# Changing a minibinder against a Streptomyces NEW3 domain-containing protein

The target is a NEW3 domain-containing protein from Streptomyces.

Target sequence: MRSSWVDDHRRKPYGVSLQVASRDGKFLVAAAFANGSARPWTAARLALTAPDGWQVRSLGTVTTDRIRSGGRFAARWEVTPAADTDQGRLTARGTATHAGAVVTYAAQALAGK

Starting binder sequence: EITITVGTDVPNQEDSLKFTDLLHKLLLKEGYKILISNVEQWPLGDEDEPESEDSPLYVERTFIVEKED

Every structure and binding outcome here is inferred by computation rather than measured.

## Variant 1

Q: Binder H24 rests on target L110, binder N38 grazes the target, and binder Q41 hydrogen-bonds to the backbone of target Y14, V16 and A106. Might H24→W, N38→W and Q41→Y weaken predicted binding?

A: Yes, greatly, and no reliable bound pose emerges. Tyrosine may disrupt the glutamine's hydrogen bonds, but any of the changes could be responsible.

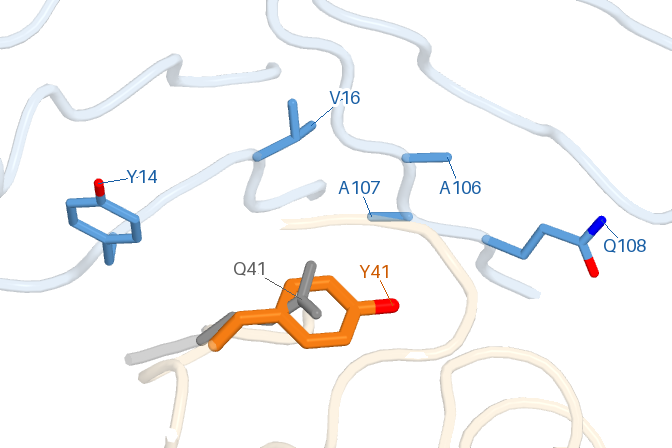
Q41→Y near target Y14, V16 and A106, with the old side chain gray, the new one orange and target residues blue. The close-ups each come from a single predicted structure, whose polar contacts are dashed; the description keeps to bonds found in a majority of the models.

## Variant 2

Q: Binder G7 has no steady contact, binder V39 pairs backbones with target L18 and touches target A107, and binder E40 skims target P13 and S17. Are G7→Y, V39→Y and E40→L expected to enhance or reduce affinity?

A: They are expected to reduce it sharply, leaving the binder's placement uncertain. One possibility is that tyrosine overfills the valine's space.

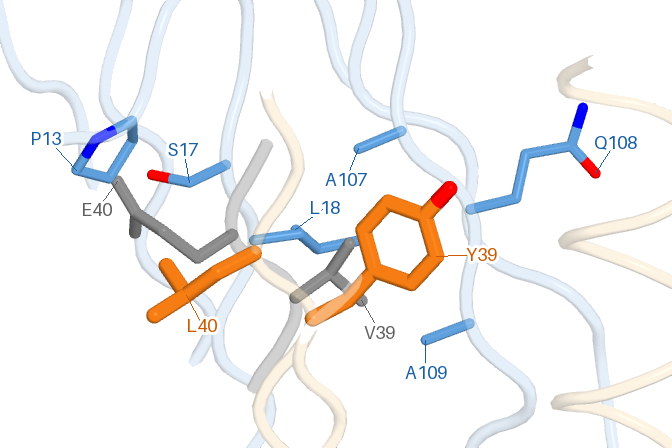
V39→Y and E40→L near target P13, S17, L18 and A107.

## Variant 3

Q: In the binder's loop, E49 lies against target Y14 and S37, while binder E40 and S52 make only glancing contact. Which way does predicted binding move with E40→N, E49→Q and S52→A?

A: Downward. Binder Q49 has no steady partner, and binder E53 and R61 lose hydrogen bonds to the target backbone. These losses probably outweigh a new bond from binder Q13 to target A106.

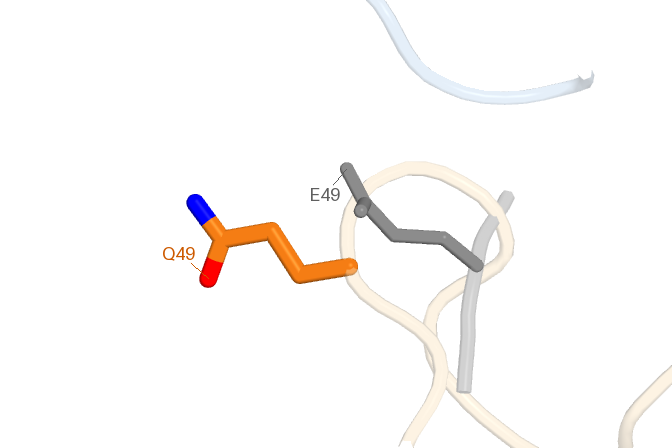
E49→Q, with the old binder laid onto the new pose and no target residue close enough to draw.

## Variant 4

Q: Binder S37 and V39 pair backbones with target V20 and L18, beside the lightly engaged binder E40. Are S37→L, V39→L and E40→A likely to harm binding?

A: Yes, severe harm is predicted, with no dependable pose. Bulkier side chains may keep the paired strands apart.

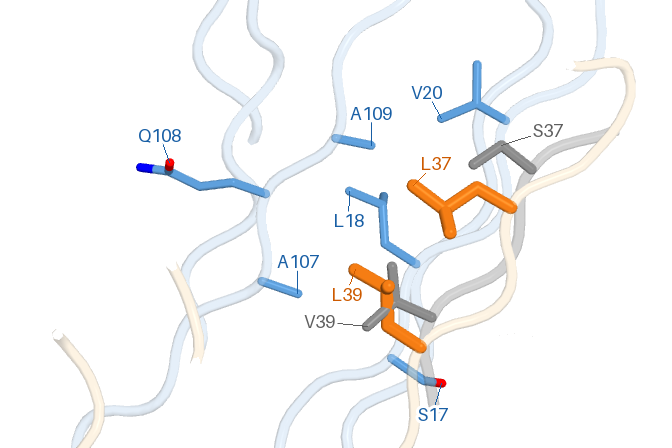
S37→L and V39→L near target L18, V20 and A107.

## Variant 5

Q: Binder L35 pairs backbones with target S22, binder E60 brushes target W5, and binder R61 bonds to target Q108's backbone and touches target A109. Do L35→Y, E60→G and R61→F make a weaker predicted binder?

A: Yes, far weaker, with no convincing complex. Phenylalanine cannot supply arginine's hydrogen bond, and glycine may loosen the strand.

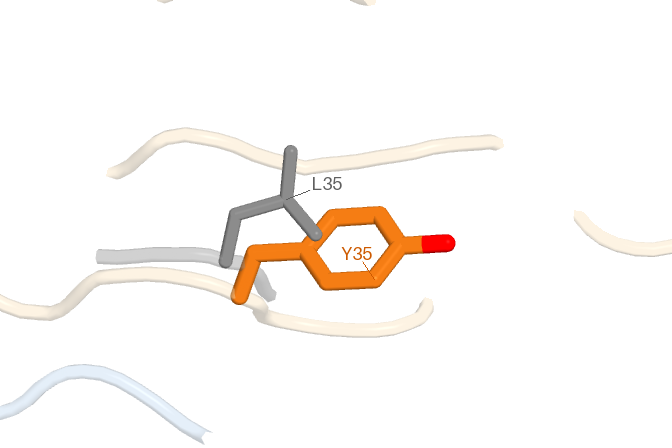
L35→Y, with no target residue near enough to draw.

## Variant 6

Q: Binder I36 sits against target Q19 and A21, and binder L57 against target Y105. Should we expect I36→L and L57→V to raise or lower affinity?

A: We should expect a steep drop. Both changes preserve hydrophobic character, and without a trustworthy pose, contacts cannot explain the loss.

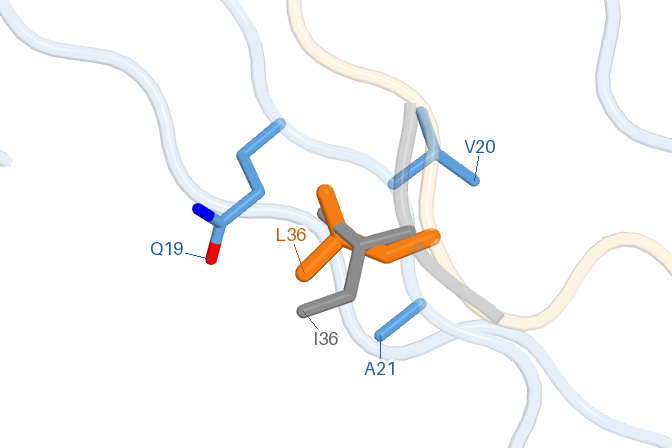
I36→L near target Q19, V20 and A21.

## Variant 7

Q: On the binder's helix, D21 forms a salt bridge with target R89. Binder I36 meets target Q19 and A21, and binder D48 hardly reaches the target. Where does modelled binding go with D21→P, I36→Y and D48→T?

A: Down, despite some new contacts elsewhere. Binder Y36 keeps both partners, but binder P21 loses the salt bridge. That loss, and proline's tendency to distort helices, are plausible causes.

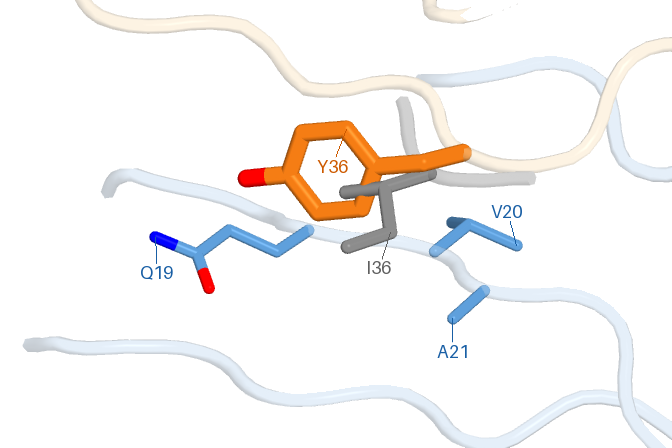
I36→Y near target Q19, V20 and A21.

## Variant 8

Q: Binder V39 lies against target A107 while pairing with target L18. Is V39→K alone likely to hurt binding?

A: Yes, the predicted loss is large, and no credible pose remains. This strand position seems to need a compact hydrophobic residue, consistent with the earlier variants carrying tyrosine or leucine there.

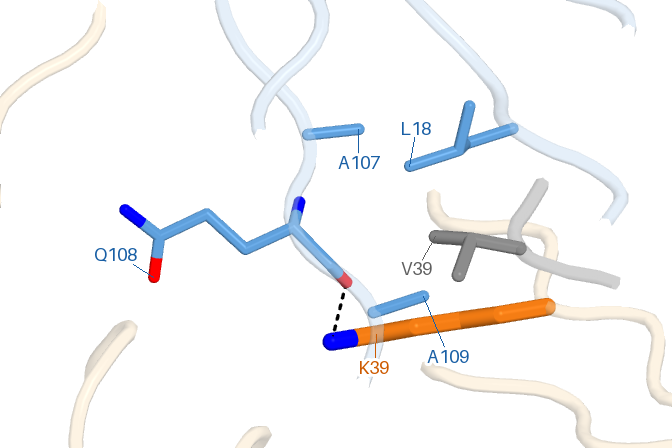
V39→K near target L18 and A107.

## Variant 9

Q: Binder L44, in the loop, just grazes target R2. Would L44→E weaken predicted binding?

A: No, it is about equivalent, and the parent sequence stays. Binder E44 makes no steady contact, suggesting a peripheral position.

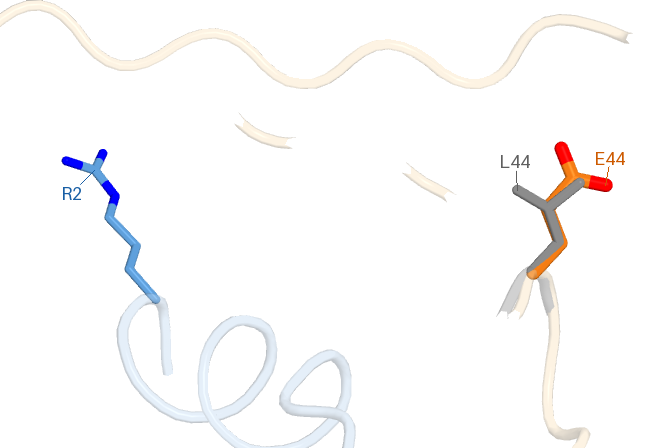
L44→E near target R2.

## Variant 10

Q: Binder H24 and K25 both lean on target L110. Are H24→Y and K25→N expected to enhance or reduce affinity?

A: Neither is expected, so the parent sequence stands. In a shifted pose, binder Y24 adds contacts with target A111 and G112, and binder N25 hydrogen-bonds to target Q87. Contacts lost by binder L28, Q41 and E49 may cancel these gains.

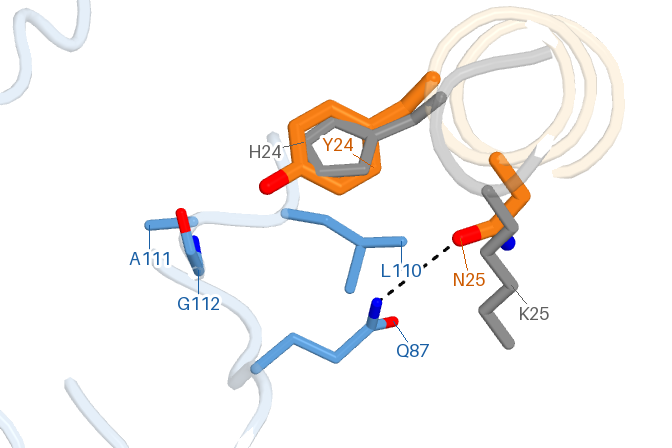
H24→Y and K25→N near target Q87, L110, A111 and G112.

## Variant 11

Q: Binder loop residues E47 and E51 have no steady target partners. Which direction does predicted binding take with E47→P and E51→Y?

A: Upward, and both enter the parent sequence. The pose shifts: binder P47 meets target Y14 and G36, and binder Y51 meets target Y105. Binder D48 engages target S37 and A38 as binder E49 and P50 let go. The new rings probably suit the target's tyrosines better than glutamates do, though their contributions cannot be separated.

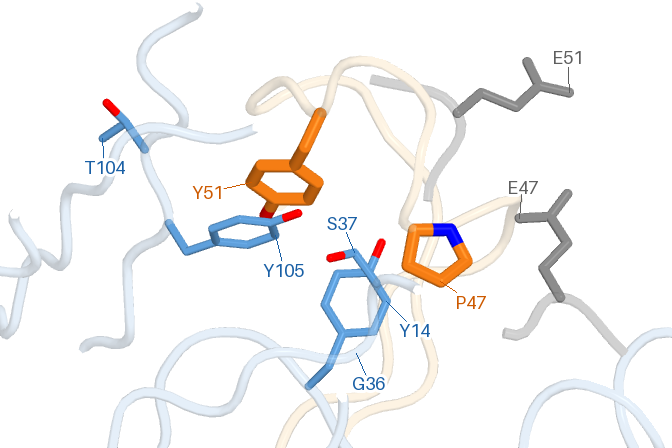
E47→P and E51→Y near target Y14, G36 and Y105, with the old binder laid onto the new pose.

## Variant 12

Q: Binder I36 contacts target Q19 and A21, while binder E40 skims target P13 and S17. Are I36→T and E40→L likely to be harmful?

A: No, they are predicted to be neutral, and neither is kept. Binder T36 retains target Q19 but loses target A21, suggesting that contact is dispensable. Binder L40 remains marginal.

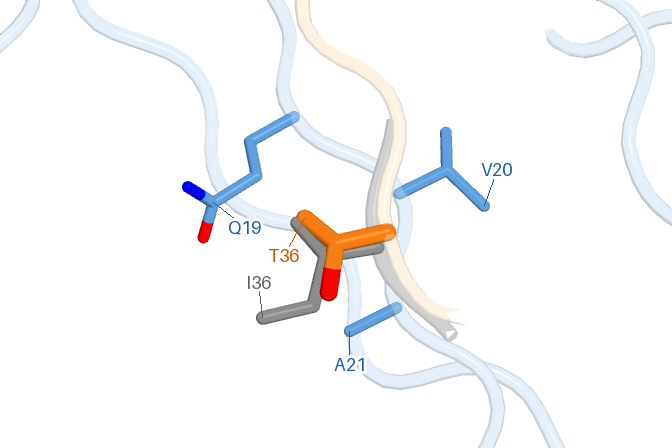
I36→T near target Q19, V20 and A21.

## Variant 13

Q: Binder L35 pairs with target S22, binder N38 touches target Q19, and binder Y58 touches target W5 and H9. Might L35→P, N38→L and Y58→E weaken computed binding?

A: No, it is roughly unchanged, and the parent sequence stays. Binder P35 and L38 keep their partners. Binder E58 approaches the like-charged target D8, a cost perhaps offset by new backbone bonds to target T104.

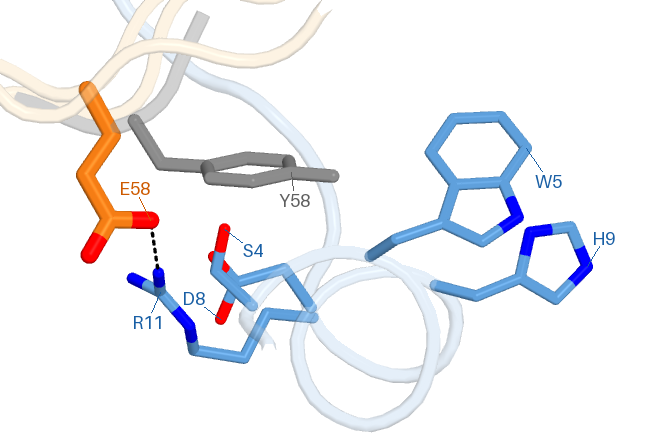
Y58→E near target W5, D8 and H9.

## Variant 14

Q: Binder L23 lacks steady contact, binder I36 touches target Q19 and A21, and binder S37 pairs with target V20. Are L23→W, I36→F and S37→A expected to strengthen or weaken affinity?

A: They are expected to strengthen it, and all are carried forward. Binder W23 stays off the interface, binder F36 rests on target Q19, and binder A37 keeps the backbone bond. Binder H24 gains target A111, perhaps reflecting a better-seated helix, but no single change can take the credit.

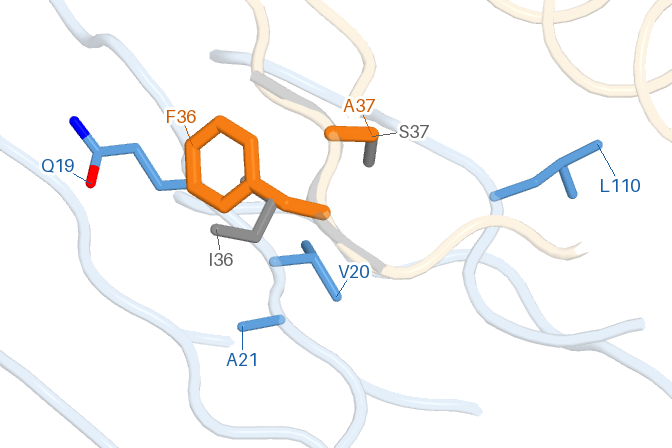
I36→F and S37→A near target Q19, V20, A21 and L110.

## Variant 15

Q: Binder D21 bridges to target R89, while binder Y58 now has no steady contact. Which way does predicted binding move with D21→Q and Y58→I?

A: Far downward. Binder I58 reaches target W5 and D8, but neutral binder Q21 loses the salt bridge, and binder H24 and K25 each shed a contact. As with proline here, the missing negative charge is a likely cause.

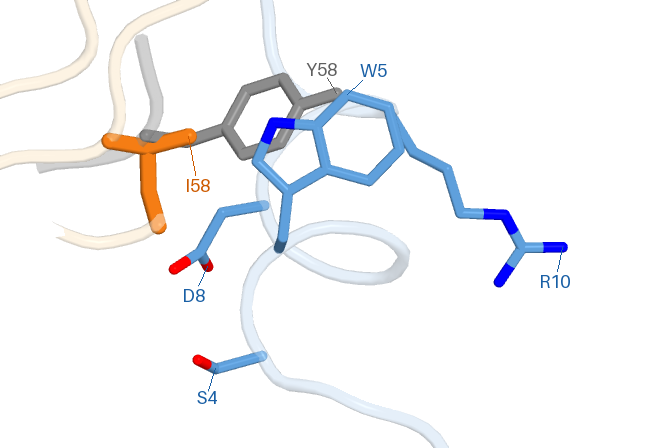
Y58→I near target W5 and D8.

## Variant 16

Q: Binder L17, on the helix, touches target R89 and Q108. Is L17→I likely to harm binding?

A: No, a benefit is predicted, and it joins the parent sequence. Binder I17 keeps only target Q108. The gain belongs to this change, although the contacts do not explain it.

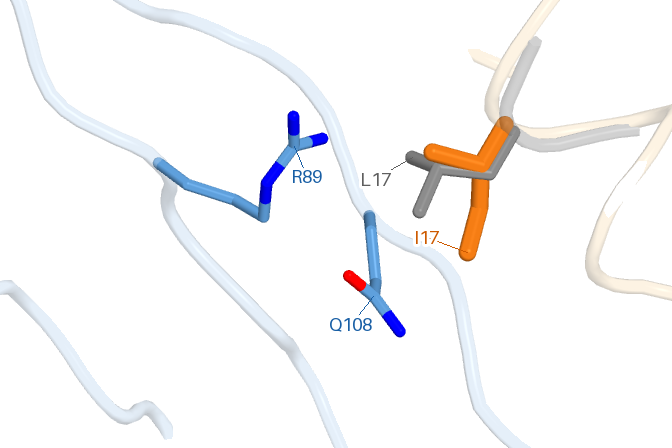
L17→I near target R89 and Q108.

## Variant 17

Q: Binder N38 touches target Q19, binder D48 holds target S37 and A38, and binder V59 has no steady partner. Do N38→S, D48→E and V59→I weaken predicted binding?

A: No, it is much the same, and none is retained. Binder E48 adds a hydrogen bond to target H98, possibly balancing binder S38's fainter contact with target Q19.

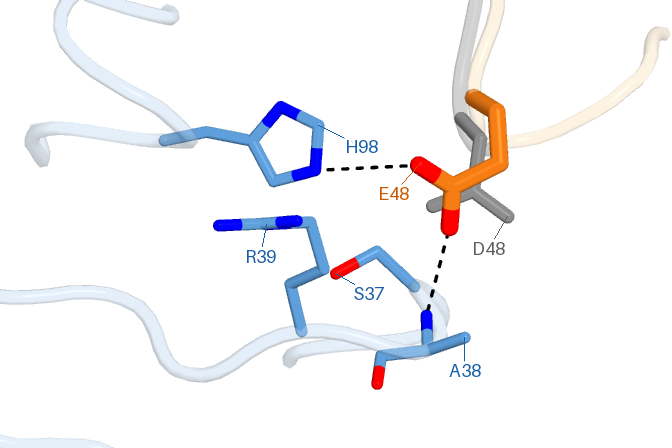
D48→E near target S37, A38 and H98.

## Variant 18

Q: Binder H24 engages target L110, A111 and G112, and binder Q41 bonds to target Y14, V16 and A106. Are H24→W and Q41→N expected to enhance or reduce affinity?

A: They are expected to reduce it greatly. Binder W24 still touches those neighbours, trading a hydrogen bond to target G112 for one to target Q87. Binder N41 keeps only the backbone bond to target Y14, probably being too short for the others. Both variants that replace binder Q41 also carry H24→W, so the blame is uncertain.

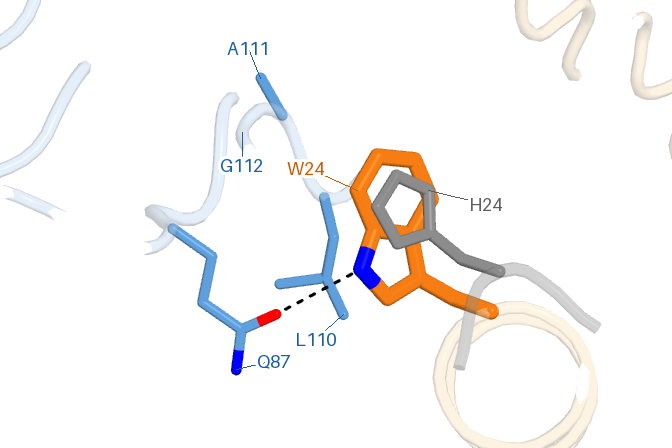
H24→W near target Q87, L110, A111 and G112.

## What this target wants

The best design is variant 16, predicted to bind far better than the start. It carries L17→I, L23→W, I36→F, S37→A, E47→P and E51→Y.

Final binder sequence: EITITVGTDVPNQEDSIKFTDLWHKLLLKEGYKILFANVEQWPLGDPDEPYSEDSPLYVERTFIVEKED

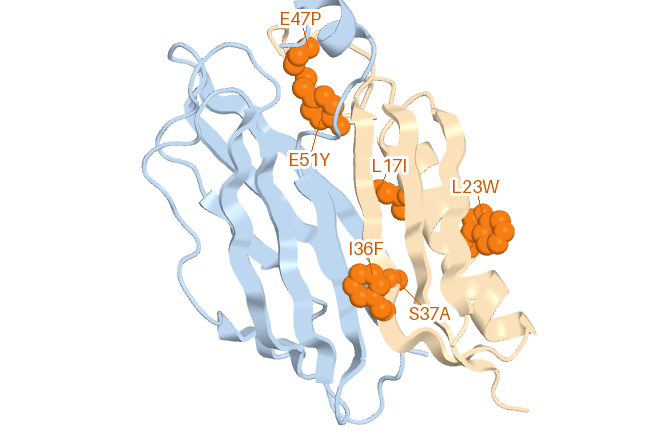
The final complex, with the target pale blue, the binder pale orange and side chains that differ from the start as orange spheres.

The predictions favor a binder strand whose positions 35, 37, 39 and 41 pair with target S22, V20, L18 and Y14. It does best with a small residue at 37, valine at 39 and glutamine at 41, while 36, 38 and 40 accept more variety.

On the binder's helix, they favor isoleucine at 17, a negative charge at 21 facing target R89, and histidine at 24 against target L110. In its loop, they favor proline at 47 together with tyrosine at 51, against target Y14 and Y105.

The clearest thing to avoid is lysine at binder position 39. With less certainty, because the changes come in groups, the predictions also disfavor bulk at binder positions 37 and 39, losing the charge at 21, and replacing glutamine 41 alongside tryptophan at 24.